# Mutating a minibinder against a DUF4351 domain-containing protein

The target, a DUF4351 domain-containing protein from a Chloroflexaceae bacterium (possibly one domain of it): MELTTMWTEEGKKAGRVEGRVETTLHLTQRLLQNRLGTLPADLEAQLAQCSFNQLTMLAEALLHFTSQADLRAWLLANPPAAPSNGHTNGVV

The starting design, an 86-residue minibinder: MSKKERREKVRNLVDDISVILEEKSKNYSEKIQKLAIEASLELLEAFFKYGSSKKFLKKLIKLKEKVENDDKAPENAKELVEKVVN

All structures and binding effects described here are computed predictions, and none is an experimental measurement.

The site is mostly helical. The target's Leu27, Leu31, Ala59 and Leu63 form a nonpolar surface that continues toward Thr23 and Thr24, accompanied by polar groups from Arg20, His26, Arg30, Asn34, Arg35, Glu60 and His64. The binder meets it with helices 1 and 2. Each round mutates the parent, meaning the best design so far, and is judged against it.

## Round 1: Ile37Ala

Ile37, on binder helix 2, rests against the target's Ala59, Glu60 and Leu63. With alanine there, the design is a much poorer predicted binder, and isoleucine stays. No reliable binding pose emerges, probably because a lone methyl group leaves this largely nonpolar patch poorly covered.

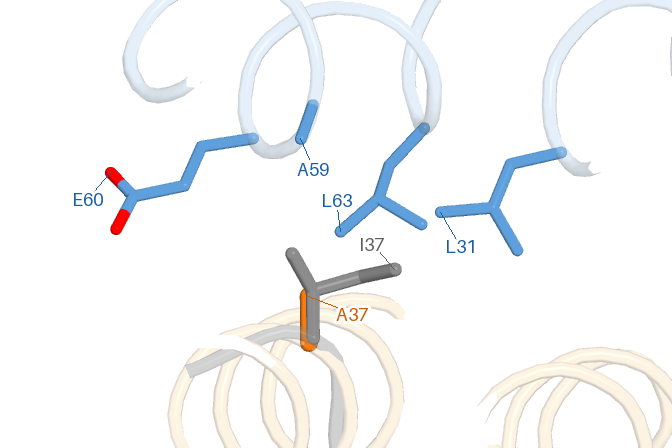
Ile37Ala laid onto the parent's pose, with the old side chain gray, the new one orange, and target Leu31, Ala59, Glu60 and Leu63 blue. The close-ups each come from a single predicted structure, whose polar contacts are dashed; the text goes by what most predictions agree on, which may be fewer bonds.

## Round 2: Glu23Tyr

On helix 1, Glu23 hydrogen-bonds to the target's Asn34. Tyrosine leaves predicted binding about the same, so the parent stands. The ring only grazes Asn34, which suggests that the hydrogen bond is dispensable.

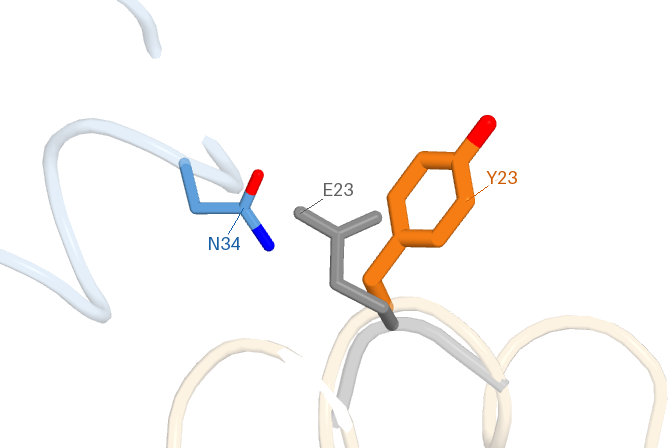
Glu23Tyr beside target Asn34.

## Round 3: Val19Leu

Val19 on helix 1 lies against the target's Arg30. The mutation to leucine is computed to be neutral and is not kept. The longer side chain also reaches target Leu31, a reminder that added contact need not bring a gain.

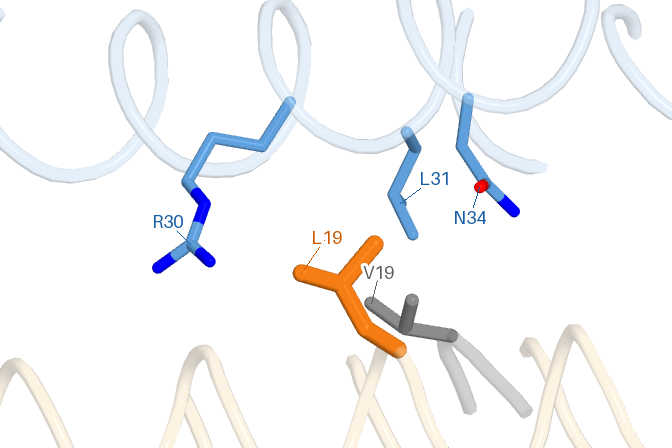
Val19Leu with target Arg30, Leu31 and Asn34.

## Round 4: Glu38Ala

Glu38 on helix 2 has no lasting contact with the target. Replacing it makes no appreciable computed difference, and the parent remains. Alanine does not engage the target either, so this position appears to contribute little.

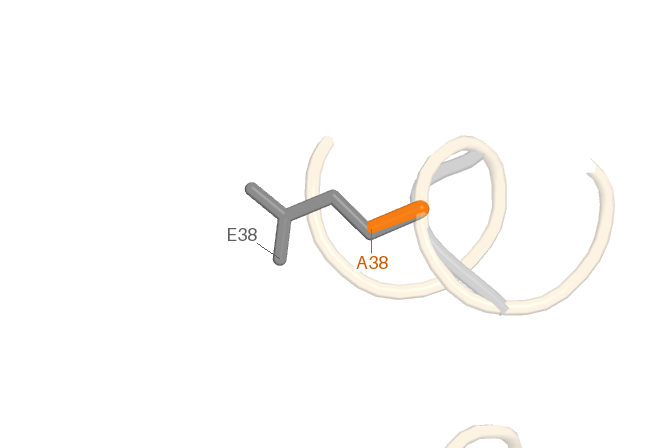
Glu38Ala, with the parent laid onto the new pose and no target residue near enough to draw.

## Round 5: Phe48Trp

Phe48 on helix 2 leans on the target's Arg20 and Thr23. The tryptophan variant is a comparable predicted binder and is not adopted. Its larger ring keeps those neighbors and extends to target Gly19, but the extra bulk apparently adds little.

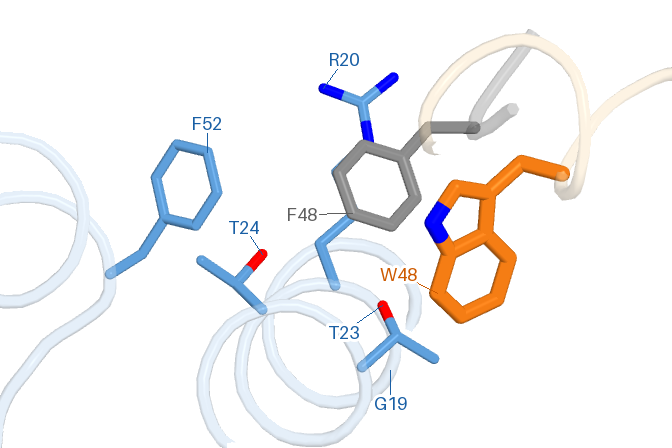
Phe48Trp with target Gly19, Arg20, Thr23, Thr24 and Phe52.

## Round 6: Glu22Pro

Glu22 on helix 1 touches the target's Leu31 and forms a salt bridge with its Arg35. Proline is computed to be unfavorable and is dropped. The variant cannot be placed with confidence. Proline removes the charge and lacks the backbone NH that a helix uses for hydrogen bonding, so it may distort helix 1.

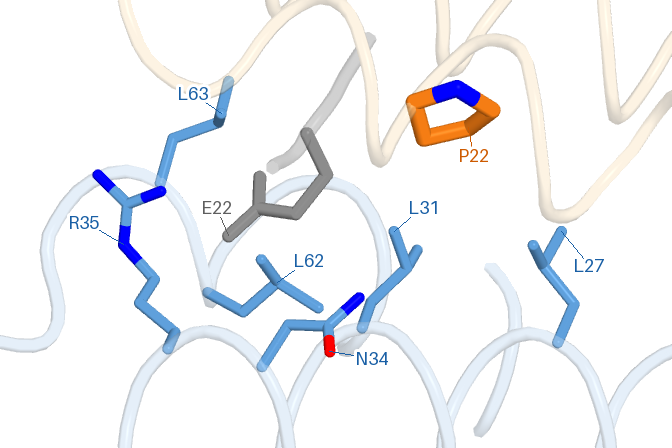
Glu22Pro among target residues including Leu31, Asn34 and Arg35.

## Round 7: Ser18Tyr

The small Ser18 on helix 1 sits against the target's Leu27. Tyrosine makes a far poorer predicted binder, and serine stays. The pose becomes uncertain, plausibly because there is too little room between the helices for a ring.

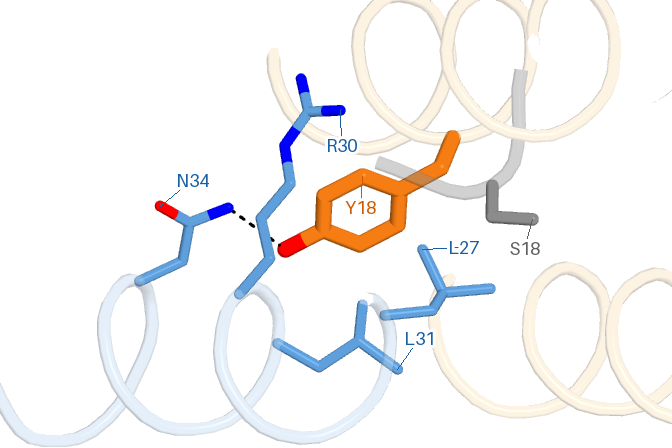
Ser18Tyr with target Leu27, Arg30, Leu31 and Asn34.

## Round 8: Glu23Asp/Glu45Trp

Glu23 hydrogen-bonds to target Asn34, while Glu45 on helix 2 forms a salt bridge with target Arg20. Together, the mutations are computed to be strongly unfavorable, and the parent is retained. No dependable pose is found. Tryptophan cannot replace the charge pairing with Arg20, a possible cause, though this round does not separate the two changes.

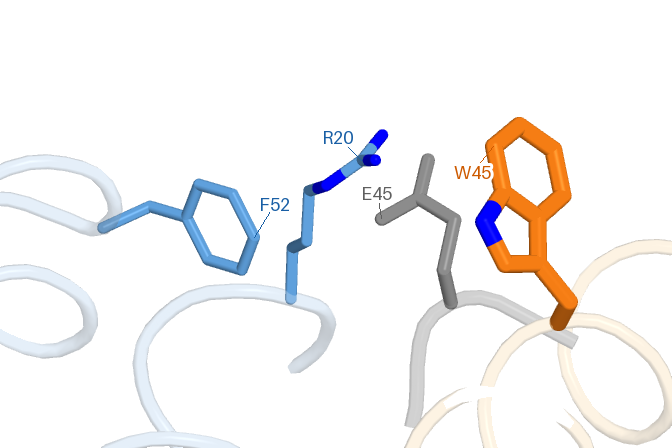
Glu45Trp laid onto the parent's pose, near target Arg20 and Phe52.

## Round 9: Leu41Phe

Leu41 on helix 2 only brushes the target's Ala59 and Glu60. The phenylalanine variant is a better predicted binder and becomes the parent. Its ring settles against target Thr24, Leu27, Thr56 and Ala59, while binder Ile37 loses contact with Glu60. The broader nonpolar side chain likely fills space between the target's helices that leucine leaves open.

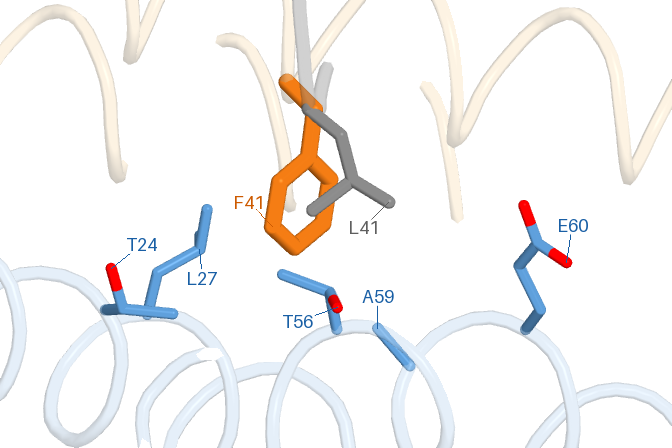
Leu41Phe with target Thr24, Leu27, Thr56, Ala59 and Glu60.

## Round 10: Val19His/Gln33Asp

In this parent, Val19 contacts target Arg30 and Asn34, and Gln33 on helix 2 lies against target Leu63. The double mutant is a much poorer predicted binder and is discarded. Its placement is unreliable. Histidine may fit badly where aliphatic side chains are tolerated, or aspartate may bring a charge too near Leu63.

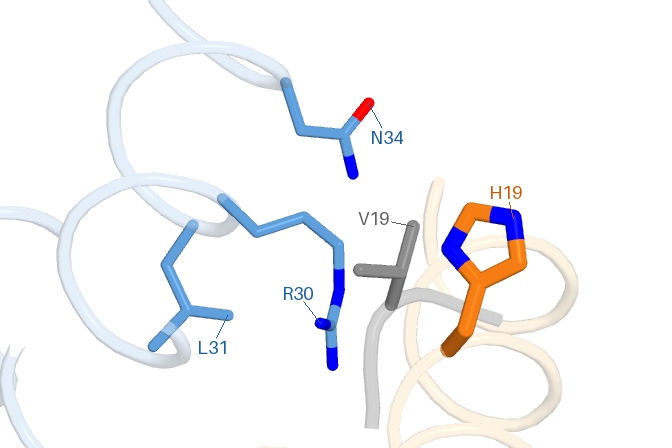
Val19His with target Arg30, Leu31 and Asn34.

## Round 11: Asp16Gln/Glu23Val

On helix 1, Asp16 forms a salt bridge with target Arg30, and Glu23 rests on target Asn34. This combination is computed to be unfavorable, so neither mutation is kept. The variant has no well-defined pose. Losing the charge opposite Arg30 could be responsible, as could valine's weak preference for helices.

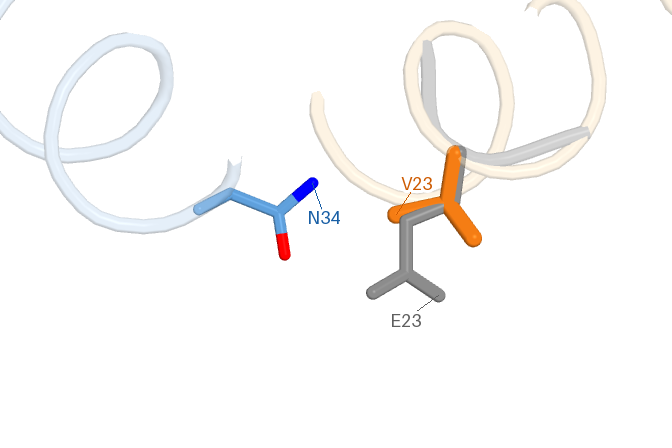
Glu23Val laid onto the parent's pose, beside target Asn34.

## Round 12: Asp15Glu/Glu22Tyr

Asp15 on helix 1 hydrogen-bonds to target His26 and touches Arg30. Glu22 contacts target Leu31, hydrogen-bonds to Asn34 and pairs with the charge of Arg35. Mutating both gives a better predicted binder, the new parent.

Glu15 keeps the His26 hydrogen bond and, with its longer reach, gains a salt bridge to Arg30. Tyr22 spreads over the target's Leu31, Asn34, Arg35, Leu62 and Leu63 and hydrogen-bonds to Arg35. Binder Lys26 also gains a hydrogen bond to Asn34. Both the new charge pairing and the covering of leucines by a ring could help, and their shares are unknown.

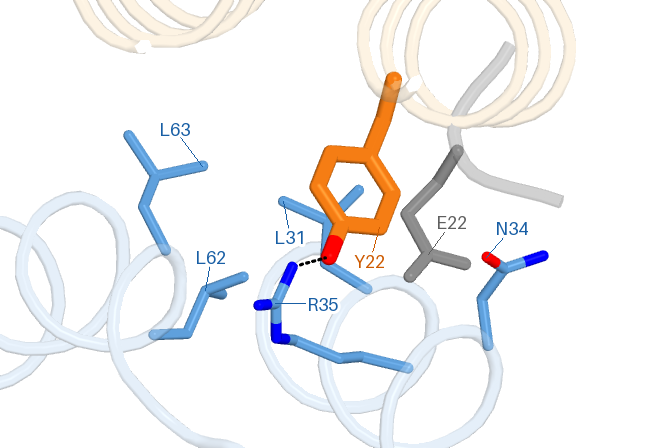
Glu22Tyr with target Leu31, Asn34, Arg35, Leu62 and Leu63.

## Round 13: Phe48His

Phe48 still lies against target Arg20 and Thr23. Histidine is computed to be favorable and is carried forward. It preserves those contacts and adds a hydrogen bond to Thr23, although binder Arg11 no longer touches that threonine. Since tryptophan is neutral in an earlier parent, a compact ring that can pair with the hydroxyl seems more useful than a larger one.

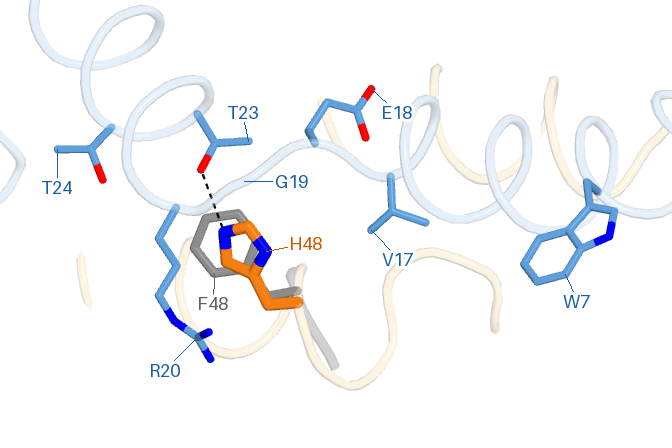
Phe48His among target residues including Arg20, Thr23 and Thr24.

## Round 14: Glu23Asp/Ser52Glu

Glu23 touches and hydrogen-bonds to target Asn34, whereas Ser52, in a binder loop, makes no persistent target contact. The variant is a better predicted binder, and both mutations pass into the parent.

Asp23 scarcely reaches Asn34, and Glu52 finds no stable partner on the target. Binder Tyr22 leaves target Arg35 and hydrogen-bonds to the backbone of Ala59, while binder Phe41 loses target Leu27. These contacts do not clearly explain the gain. Aspartate's acceptance here does cast suspicion on Glu45Trp in round 8, though the parents differ.

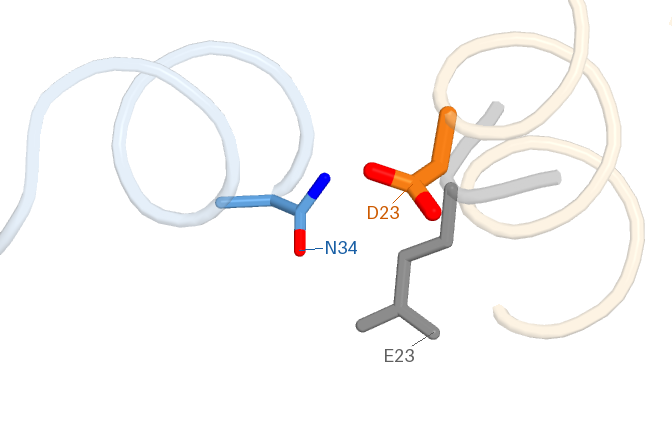
Glu23Asp beside target Asn34.

## Round 15: Phe47Leu

Phe47 on helix 2 sits against target Thr23. Leucine is computed to be strongly unfavorable, so phenylalanine remains. Leu47 still touches Thr23, but binder Arg7 and Arg11 lose their salt bridges to target Glu18, and binder Glu15 loses target Leu27. Meanwhile, binder Ser18 and Tyr22 regain contacts with the target. The ring may help set the binder's orientation, since the local contact alone does not explain the drop.

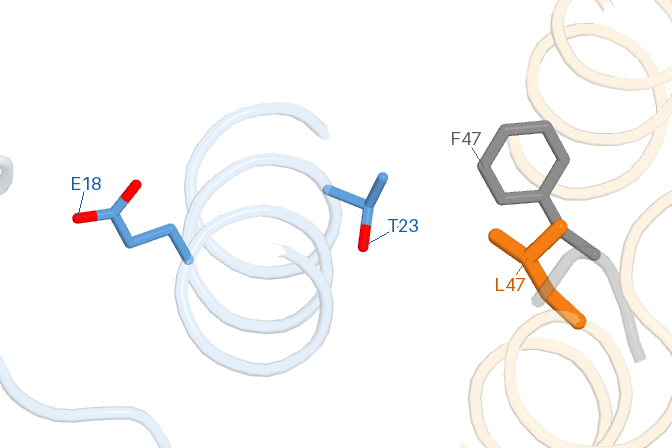
Phe47Leu with target Glu18 and Thr23.

## Round 16: Asp23Arg/Ile37Val

Asp23 skims target Asn34, and Ile37 contacts target Glu60 and Leu63. The result is a poorer predicted binder, leaving the parent in place. Arg23 also hardly meets Asn34, and Val37 touches target Ala59 and Leu63. Binder Tyr22 trades its hydrogen bond to Ala59 for one to target Arg35, and binder Arg7 loses its salt bridge to target Glu18. A cost from shrinking position 37 would agree with round 1, but the charge reversal may also contribute.

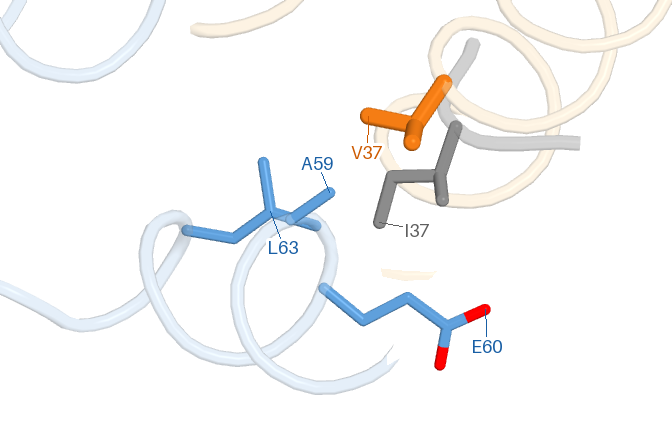
Ile37Val with target Ala59, Glu60 and Leu63.

## The resulting design

The best design comes from round 14 and carries Asp15Glu/Glu22Tyr/Glu23Asp/Leu41Phe/Phe48His/Ser52Glu. It is a far better predicted binder than the starting design, and its interface is modelled with confidence.

Its sequence: MSKKERREKVRNLVEDISVILYDKSKNYSEKIQKLAIEASFELLEAFHKYGESKKFLKKLIKLKEKVENDDKAPENAKELVEKVVN

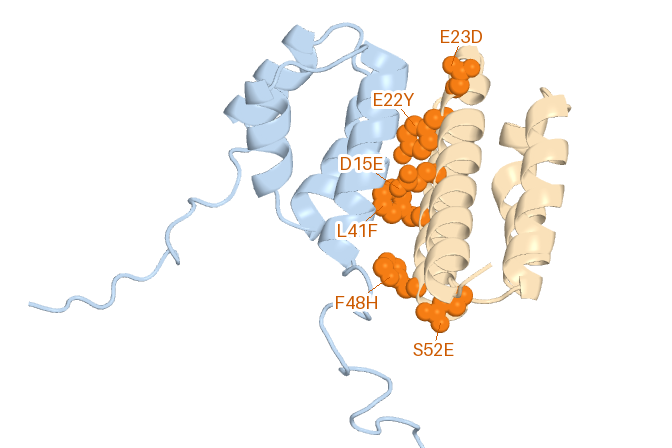
The final complex, with the target pale blue, the binder pale orange and the mutated side chains as orange spheres.

## What this target wants from a binder

The predictions favor substantial side chains over the target's nonpolar surface: isoleucine at binder position 37, phenylalanine at 41 and, though tested only alongside Asp15Glu, tyrosine at 22. Beside target Thr23, they favor phenylalanine at 47 and a hydrogen-bonding histidine at 48.

Around these, the favored design matches the target's charges. Binder Glu15 and Asp16 face target Arg30, binder Glu45 faces Arg20, binder Lys34 faces Glu60, and binder Arg7 and Arg11 face Glu18. None of these pairings is tested alone, and Asp23 and Glu52 are supported only as a pair.

The predictions argue against alanine at 37, leucine at 47, a bulky ring at 18 and proline at 22. Paired mutations also suggest caution about removing the acids at 16 and 45, or combining histidine at 19 with aspartate at 33. Extra size is computed to help at the loosely fitting position 41, but brings no gain with leucine at 19 or tryptophan at 48.